# Tuning a minibinder against LolD

LolD is the ATP-binding protein of the bacterial lipoprotein-releasing system. The site considered here spans helices, strand residues and loops, mixing leucine- and valine-rich patches with charged side chains.

Target sequence: MSSTVLTLSGVSHSYGRTQALRDATLSVAPGEVVAVTGPSGCGKSTLLLLAAGVLRAQTGRVVVAGSELSGADDTARAVVRRRSVGLVLQFGQLVPDLPVLDNVALPLLLEGHPADDARAAAAGWLDRVGLAIGPDTLPAQLSGGQAQLAAAARALVHGPALLLADEPTASLDTRSGRALLDLMLSSTVSAGGAVLLVTHDNIVAARADREVRLRGGVIEHEVALS

Starting binder, 84 residues: SSEKEKLIEELLELLENFDIKDVEKIIEKLEKIAEFESGAAKHIYAEFADELEKYYEEGNEKEIKKLVKDLKAFIKSGGLPLFV

Co-folded model of the target and the binder:
């Protein structure tokens, strides 16, 4: 059994002439919360997208939940992401033509779970994040904060081994944001999962077991918290 | 946000009626949309723009058409490819 849920080894990635990450090495253990911090444009979101298999690493090695993503095609990375990863982006990304309930159920539906079971699990998670909606509520009917709660529920519904969160509480007030973060971290960690949390907010970063600081696409150092 | 929504609508029109002559215009709109985005979303739009520019300069029409299809799916689904 691997001693890590996420491993990046010497990972580099560029957007045209801009090198977003250079020789980035990072690992996250089961039950561990790691915060990635640094100034805007320093590579934090790129690192998270590489860990999610949304981007293909141009060099280096990426392993998620025992599956190597580096060198894998789009389909193989999508399977790992769907099964093993919960992804929460800064602005809730809901499929606009699907009811909110079905958006949250989507990871289970895509894995072939019976629809009634998937919707029941989704309803349970919507209740846990504190979002009361009807079965036919559409994303356009939600505030930005409500959409974020739904996106977080979707990321958690399938019990991911790796939770990747990019500024997950930025659109929420302080009380709602703390409550969502507590739920995301406790539910994932208690199940033995790992969390990679991208944030510029020191209060949010302080929730992690350690902090990894990025500058100019390079990991400067790690700081143990707790 | 009204400006971003307008740009996305214009982009989707170009993708629906895709012609290889519009690739530079598509790249320009992707770059403008990325300016309105933050975090991971910004980088996703930027990545599409960079890959389209690369394949356009190489004359690789097959990969351009694949990217256009993927981008259209991404926009119409509200980011669904990130979660599948």
């Amino acid at each position: 059994m691997s001693s890590t849920v996420l491993t990046l080894s010497g990972v580099s990635h560029s957007y045209g002439r801009t090198q977003a990450l250079r020789d980035a090495t990072l690992s996250v253990a089961p039950g561990e919360v790691v915060a990635v911090t640094g100034p805007s444009g320093c590579g934090k979101s790129t690192l998270l997208l590489l860990a999610a298999g949304v981007l293909r690493a141009q060099t280096g090695r990426v392993v998620v939940a025992g599956s190597e993503l580096s060198g894998a095609d789009d389909t193989a990375r999508a399977v790992v992401r769907r099964r093993s990863v919960g992804l929460v982006l800064q602005f809730g990304q809901l499929v606009p033509d699907l009811p909110v309930l079905d958006n949250v159920a989507l990871p289970l539906l895509l894995e072939g779970h019976p629809a009634d079971d998937a919707r029941a699990a989704a309803a349970g998670w919507l209740d846990r994040v504190g979002l009361a909606i009807g079965p036919d509520t559409l994303p356009a009917q939600l505030s930005g904060g409500q959409a974020q709660l739904a996106a977080a529920a979707r990321a958690l519904v399938h019990g991911p081994a790796l939770l990747l969160a990019d500024e997950p509480t930025a659109s929420l007030d302080t009380r709602s944001g703390r409550a969502l973060l507590d739920l995301m971290l406790s539910s994932t960690v208690s199940a033995g999962g790992a969390v990679l949390l991208v944030t510029h907010d020191n209060i949010v970063a302080a929730r992690a077991d350690r902090e990894v600081r990025l500058r100019g696409g390079v990991i400067e150092h790690e700081v143990a918290l707790s | 946000s009204s400006e971003k929504e307008k740009l996305i609508e214009e982009l989707l029109e170009l993708l629906e009626n895709f012609d290889i002559k519009d690739v530079e215009k598509i790249i320009e709109k992707l770059e403008k949309i990325a300016e309105f985005e933050s975090g991971a979303a910004k980088h996703i739009y930027a990545e599409f723009a960079d890959e389209l520019e690369k394949y356009y300069e190489e004359g690789n029409e097959k990969e351009i058409k694949k990217l256009v299809k993927d981008l259209k799916a991404f926009i119409k689904s509200g980011g669904l490819p990130l979660f599948v």

All structures and outcomes here are model predictions, so experiments might show something different.

The starting binder meets LolD mainly through its third helix and its C-terminal loop, or tail. Each variant makes two mutations in the binder and is compared with the template, meaning the best design so far.

## 1. Positions 44 and 50

Would threonine in place of Ile44, with leucine in place of Asp50, be a gain or a loss for binding?

Result: A predicted loss.

Both sit in helix 3, where Ile44 rests against target Leu49, while Asp50 touches target Tyr15 and hydrogen-bonds to the backbone of target Gly16. The variant cannot be placed reliably. Threonine offers less nonpolar surface and leucine's side chain cannot hydrogen-bond, so either could be responsible.

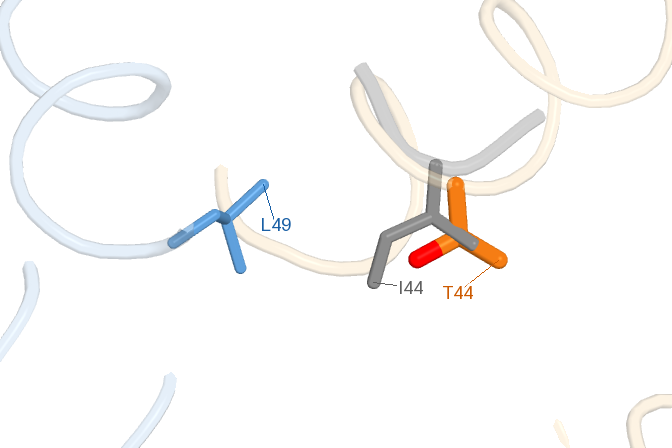
Threonine (orange) in place of Ile44 (gray), overlaid on the template's pose beside target Leu49 (blue). Only one of the repeated predictions is pictured each time, with dashes for its possible hydrogen bonds; only those that persist from model to model count as bonds in the text.

## 2. Positions 40 and 47

Would proline in place of Ala40, with aspartate in place of Glu47, be expected to raise or lower binding?

Result: Lower it, by prediction.

Ala40 nestles against target Leu49 and Leu89, and Glu47 hydrogen-bonds to target His13. No dependable pose emerges for the variant. Proline may distort helix 3, and the shorter aspartate may fall short of the histidine.

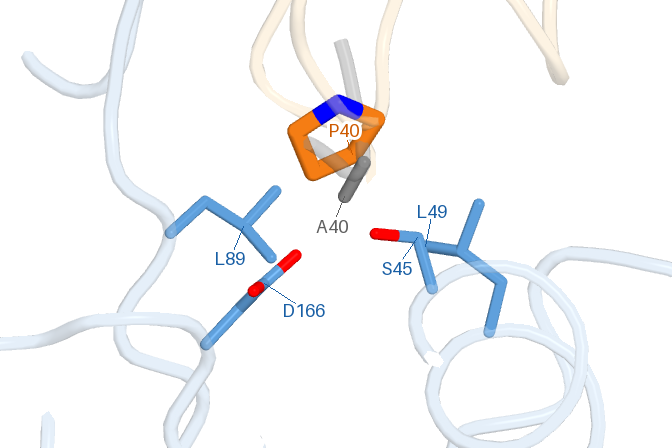
Proline in place of Ala40, with target Ser45, Leu49, Leu89 and Asp166.

## 3. Positions 47 and 83

True or false: tryptophan in place of Glu47, with glutamine in place of Phe83, leaves binding about the same?

Result: False; predicted binding is worse.

The tail's Phe83 lies against target Gln93 and Arg154. Glutamine gives up that aromatic surface, while tryptophan may be too bulky beside target His13 and Leu55. The variant's placement is too uncertain to tell.

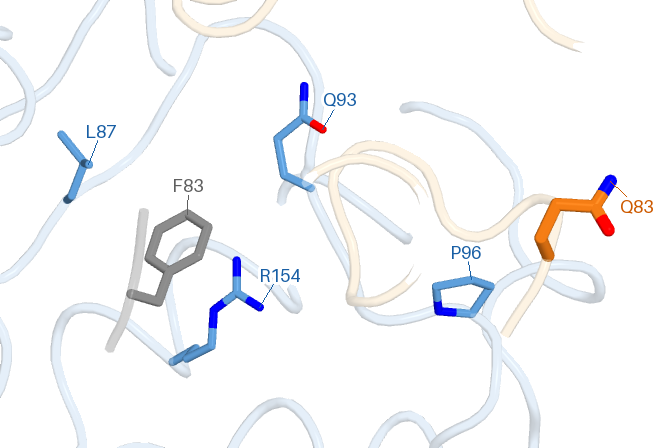
Glutamine in place of Phe83, overlaid on the template's pose, with target Gln93 and Arg154.

## 4. Positions 47 and 80

With tyrosine in place of Glu47 and proline in place of Leu80, does binding go down?

Result: Yes, modelled binding goes down.

Leu80 gives the tail hydrophobic contact with target Val95 and Leu106. Proline could shrink that contact and constrain the loop, but the variant has no trustworthy pose, and this pairing cannot separate the two mutations.

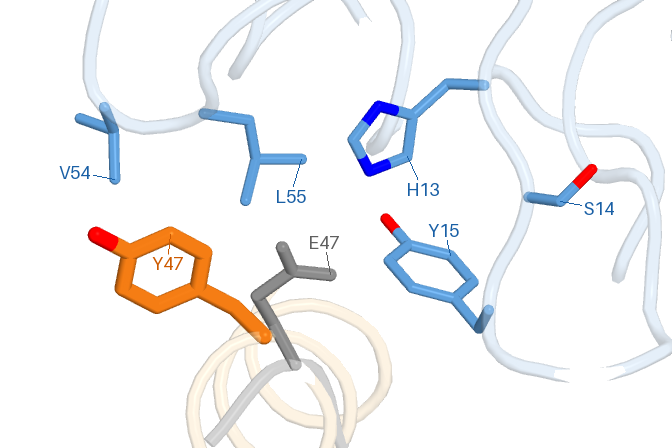
Tyrosine in place of Glu47, with target His13, Tyr15 and Leu55.

## 5. Positions 43 and 47

Is serine in place of His43, with tyrosine in place of Glu47, a gain or a loss?

Result: A large predicted gain, and this variant becomes the template.

His43 leaned on target Tyr15, which Ser43 only grazes. Tyr47 gives up glutamate's hydrogen bond to target His13 but keeps contact with target Leu55, and Phe83 picks up target Val54. An aromatic ring plausibly suits the leucine better than a carboxylate does, though neither mutation is tested alone. Since variant 4 also carries Tyr47, its proline looks the likelier problem there.

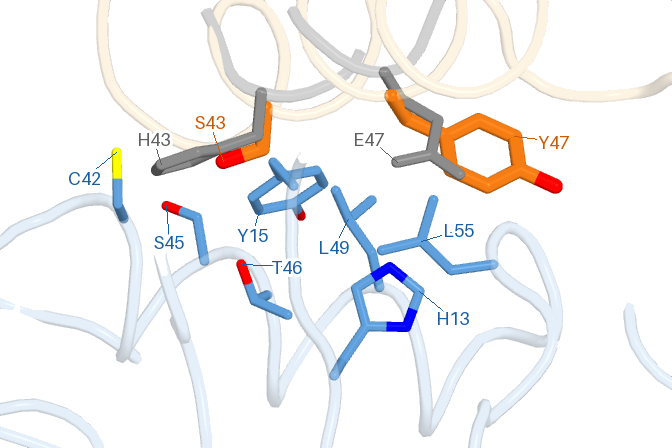
Tyrosine in place of Glu47 and serine in place of His43, with target His13, Tyr15 and Leu55.

## 6. Positions 76 and 83

Should arginine in place of Lys76, with glutamate in place of Phe83, raise or lower binding?

Result: Lower it, according to the model.

In helix 4, either residue at 76 merely brushes target Pro96. Glu83 makes a backbone hydrogen bond to target Arg81 but loses phenylalanine's contact with target Val54. Trading nonpolar packing for a charge is the likelier cost.

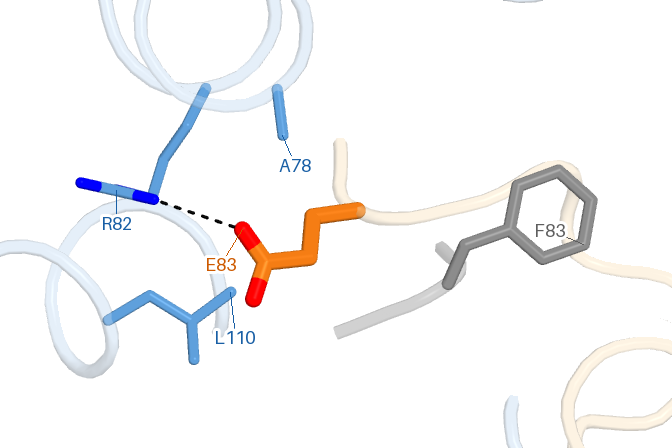
Glutamate in place of Phe83, with the template overlaid on the new pose and target Ala78, Arg82 and Leu110.

## 7. Positions 43 and 67

True or false: a variant with histidine in place of Ser43 and lysine in place of Leu67 binds about as well as the template?

Result: False; it is predicted to bind better and becomes the template.

His43 again rests on target Tyr15. In helix 4, Leu67 had no lasting target contact, whereas Lys67 forms a salt bridge with target Asp74. Ring packing and charge pairing may both help. Tyr47 also gains a hydrogen bond to the backbone of target Arg56, while Pro81 and Phe83 leave target Val54 for target Leu89 and Leu106, respectively.

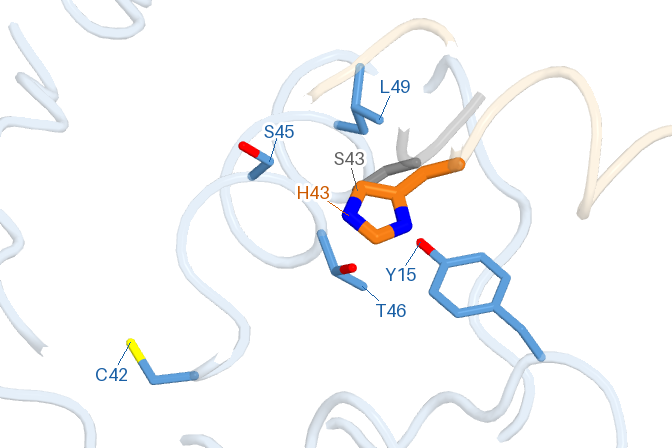
Histidine in place of Ser43, with target Tyr15, Ser45, Thr46 and Leu49.

## 8. Positions 47 and 82

Does binding fall with valine in place of Tyr47 and phenylalanine in place of Leu82?

Result: Yes, predicted binding falls sharply.

Tyr47 spans target His13, Leu55 and Arg56. Valine touches target Tyr15 and Leu55, but the hydrogen bond to target Arg56 disappears, as does Glu51's salt bridge to that arginine. In the tail, Leu82 meets target Arg82, Leu106 and Leu110, whereas Phe82 meets target Val54. New hydrogen bonds from Ala40 and His43 apparently cannot compensate.

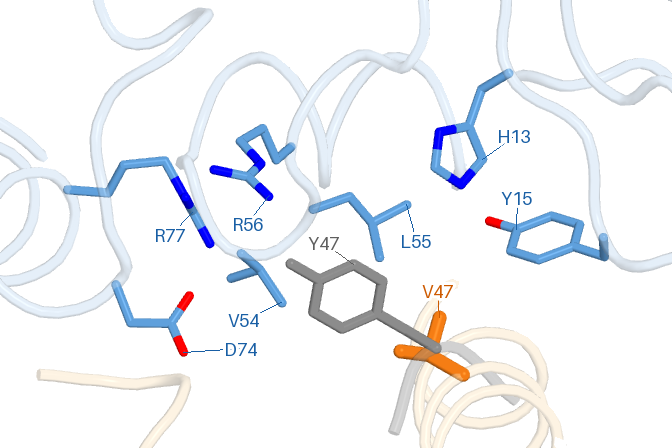
Valine in place of Tyr47, with target His13, Tyr15, Leu55 and Arg56.

## 9. Positions 43 and 81

Would phenylalanine in place of His43, with aspartate in place of Pro81, be a gain or a loss?

Result: A large computed loss.

Pro81 sits against target Leu87 and Leu89, its backbone hydrogen-bonded to target Arg81. Aspartate would bring charge to those leucines, while phenylalanine removes histidine's polar atoms beside target Tyr15. Without a reliable pose, both explanations are tentative.

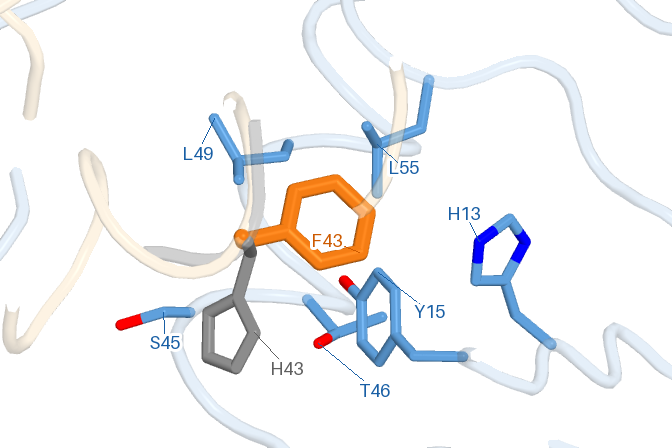
Phenylalanine in place of His43, overlaid on the template's pose, with target Tyr15 and Leu49.

## 10. Positions 79 and 84

Would isoleucine in place of both Gly79 and Val84 raise or lower binding?

Result: Lower it greatly, the model predicts.

Gly79 skims target Gln93, and Val84 contacts target Val54. The variant finds no convincing placement. The tail may need glycine's flexibility, or may lack room for larger side chains.

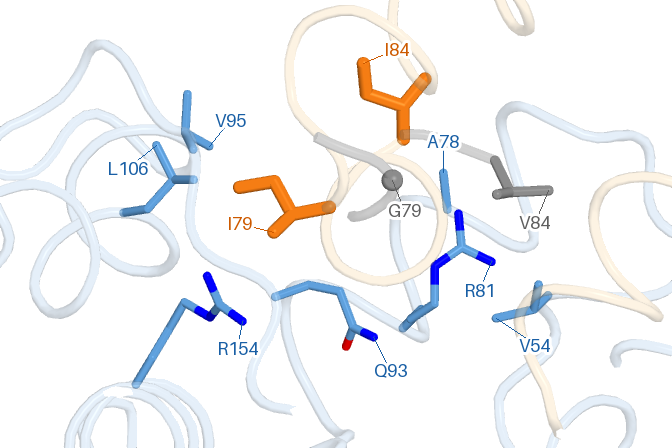
Isoleucines in place of Gly79 and Val84, overlaid on the template's pose, with target Val54 and Gln93.

## 11. Positions 77 and 83

True or false: isoleucine in place of Ser77, with leucine in place of Phe83, leaves binding level?

Result: False; predicted binding is far worse.

Position 77 in helix 4 stays at the fringe of target Leu94, Val95 and Pro96. Leu83 contacts target Leu110 instead of Leu106, and Val84 loses target Val54. The tail may seat less well without the ring, though these modest shifts hardly explain so large a drop.

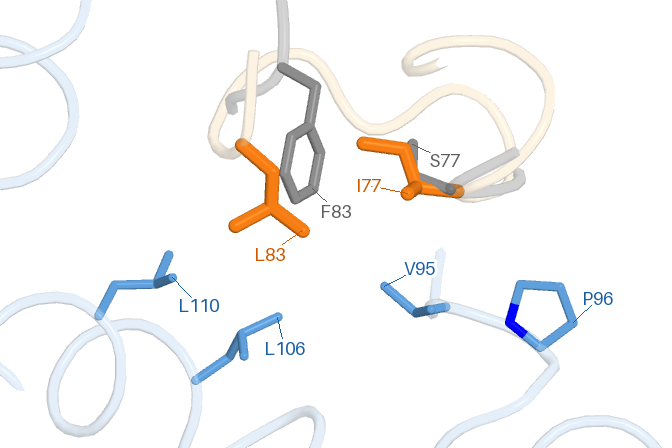
Isoleucine in place of Ser77 and leucine in place of Phe83, with target Val95, Pro96, Leu106 and Leu110.

## 12. Positions 43 and 47

With lysine in place of His43 and glutamate in place of Tyr47, does binding go down?

Result: Yes, modelled binding drops steeply.

Lys43 keeps contact with target Tyr15 and adds target Leu49, though its charge may suit that surface poorly. Glu47 hydrogen-bonds to target His13 and touches target Leu55, but loses tyrosine's packing and hydrogen bond at target Arg56, another plausible cost.

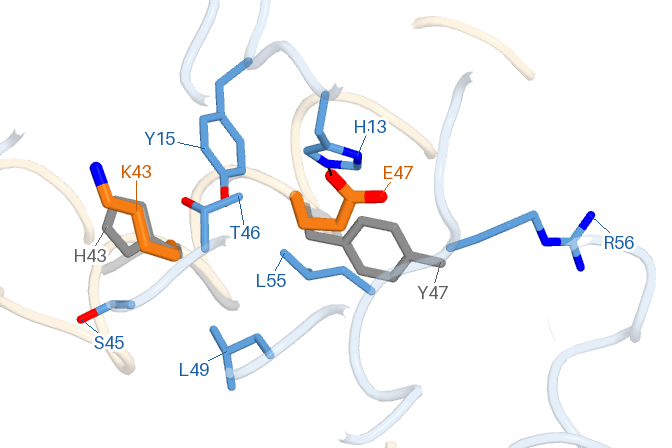
Glutamate in place of Tyr47 and lysine in place of His43, with target His13, Tyr15, Leu55 and Arg56.

## 13. Positions 43 and 51

Is methionine in place of His43, with tryptophan in place of Glu51, a gain or a loss?

Result: A large predicted loss.

Methionine has no ring to lay against target Tyr15, and tryptophan cannot reproduce the salt bridge from helix 3's Glu51 to target Arg56. Either could matter, but the variant's position on LolD is unresolved.

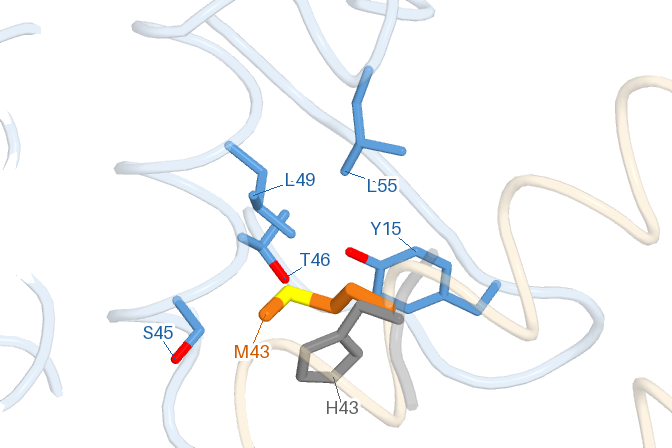
Methionine in place of His43, with target Tyr15, Thr46 and Leu49.

## 14. Positions 47 and 78

Should isoleucine in place of Tyr47, with lysine in place of Gly78, raise or lower binding?

Result: Lower it substantially, by prediction.

Isoleucine lacks the reach and hydroxyl that tyrosine offers target Arg56. Gly78 begins the tail, just brushing target Gln93 and Pro96, and lysine might hinder the turn there. No firm pose is available to check either idea.

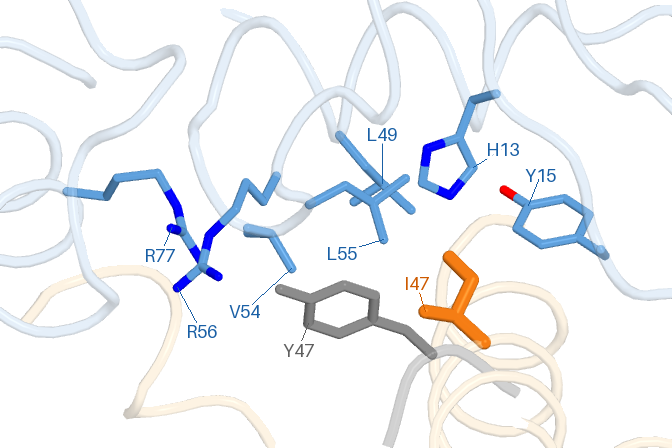
Isoleucine in place of Tyr47, with target His13, Leu55 and Arg56.

## 15. Positions 41 and 84

True or false: isoleucine in place of Ala41, with alanine in place of Val84, leaves binding about equal?

Result: False; predicted binding improves, and both mutations are kept.

Ala41 in helix 3 made no consistent contact, whereas Ile41 reaches target Leu89, plausibly extending the hydrophobic interface. Ala84 only grazes target Val54, where valine had packed, but Leu82 gains a backbone hydrogen bond to target Arg81. A smaller end residue may let the tail settle, though the two effects cannot be separated.

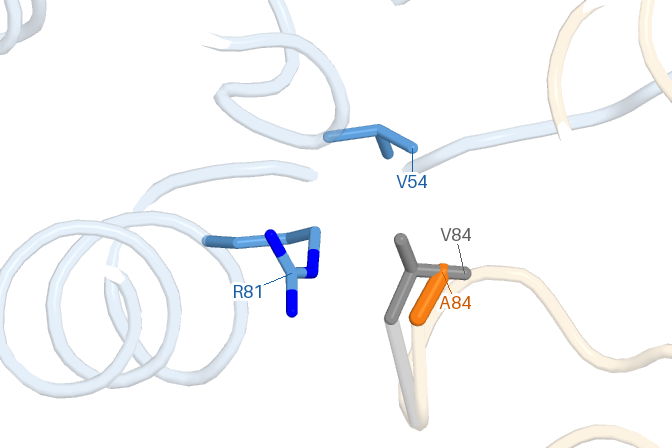
Alanine in place of Val84, with target Val54 and Arg81.

## What LolD wants from a binder

Variant 15 is the best overall, with far better predicted binding than the start and a confidently modelled interface. Its net mutations give it Ile41, Tyr47, Lys67 and Ala84.

Final sequence: SSEKEKLIEELLELLENFDIKDVEKIIEKLEKIAEFESGAIKHIYAYFADELEKYYEEGNEKEIKKKVKDLKAFIKSGGLPLFA

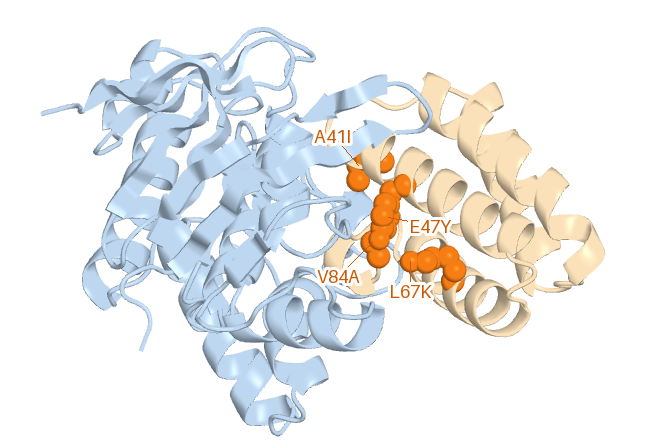
The final complex, with LolD pale blue, the binder pale orange and side chains that differ from the start as orange spheres.

Along helix 3, the predictions favor nonpolar Ala40, Ile41 and Ile44 against the patch formed by target Leu49, Val54 and Leu89. They favor His43 and Asp50 beside target Tyr15, and tyrosine at 47 to cover target His13 and Leu55 while hydrogen-bonding to the backbone of target Arg56. Charges fit where they have partners: Glu51 with target Arg56, and Lys67 with target Asp74.

In the tail, the favored pattern is glycine at 78 and 79, then hydrophobic Leu80, Pro81, Leu82 and Phe83, and a small final residue. This stretch covers target leucines and offers backbone hydrogen bonds to target Arg81.

Because the mutations come in pairs, the warnings are provisional. The predictions argue against proline at 40 or 80, smaller aliphatic or acidic residues at 47, charge at 81, replacing the ring at 83, and adding bulk at the tail's glycines.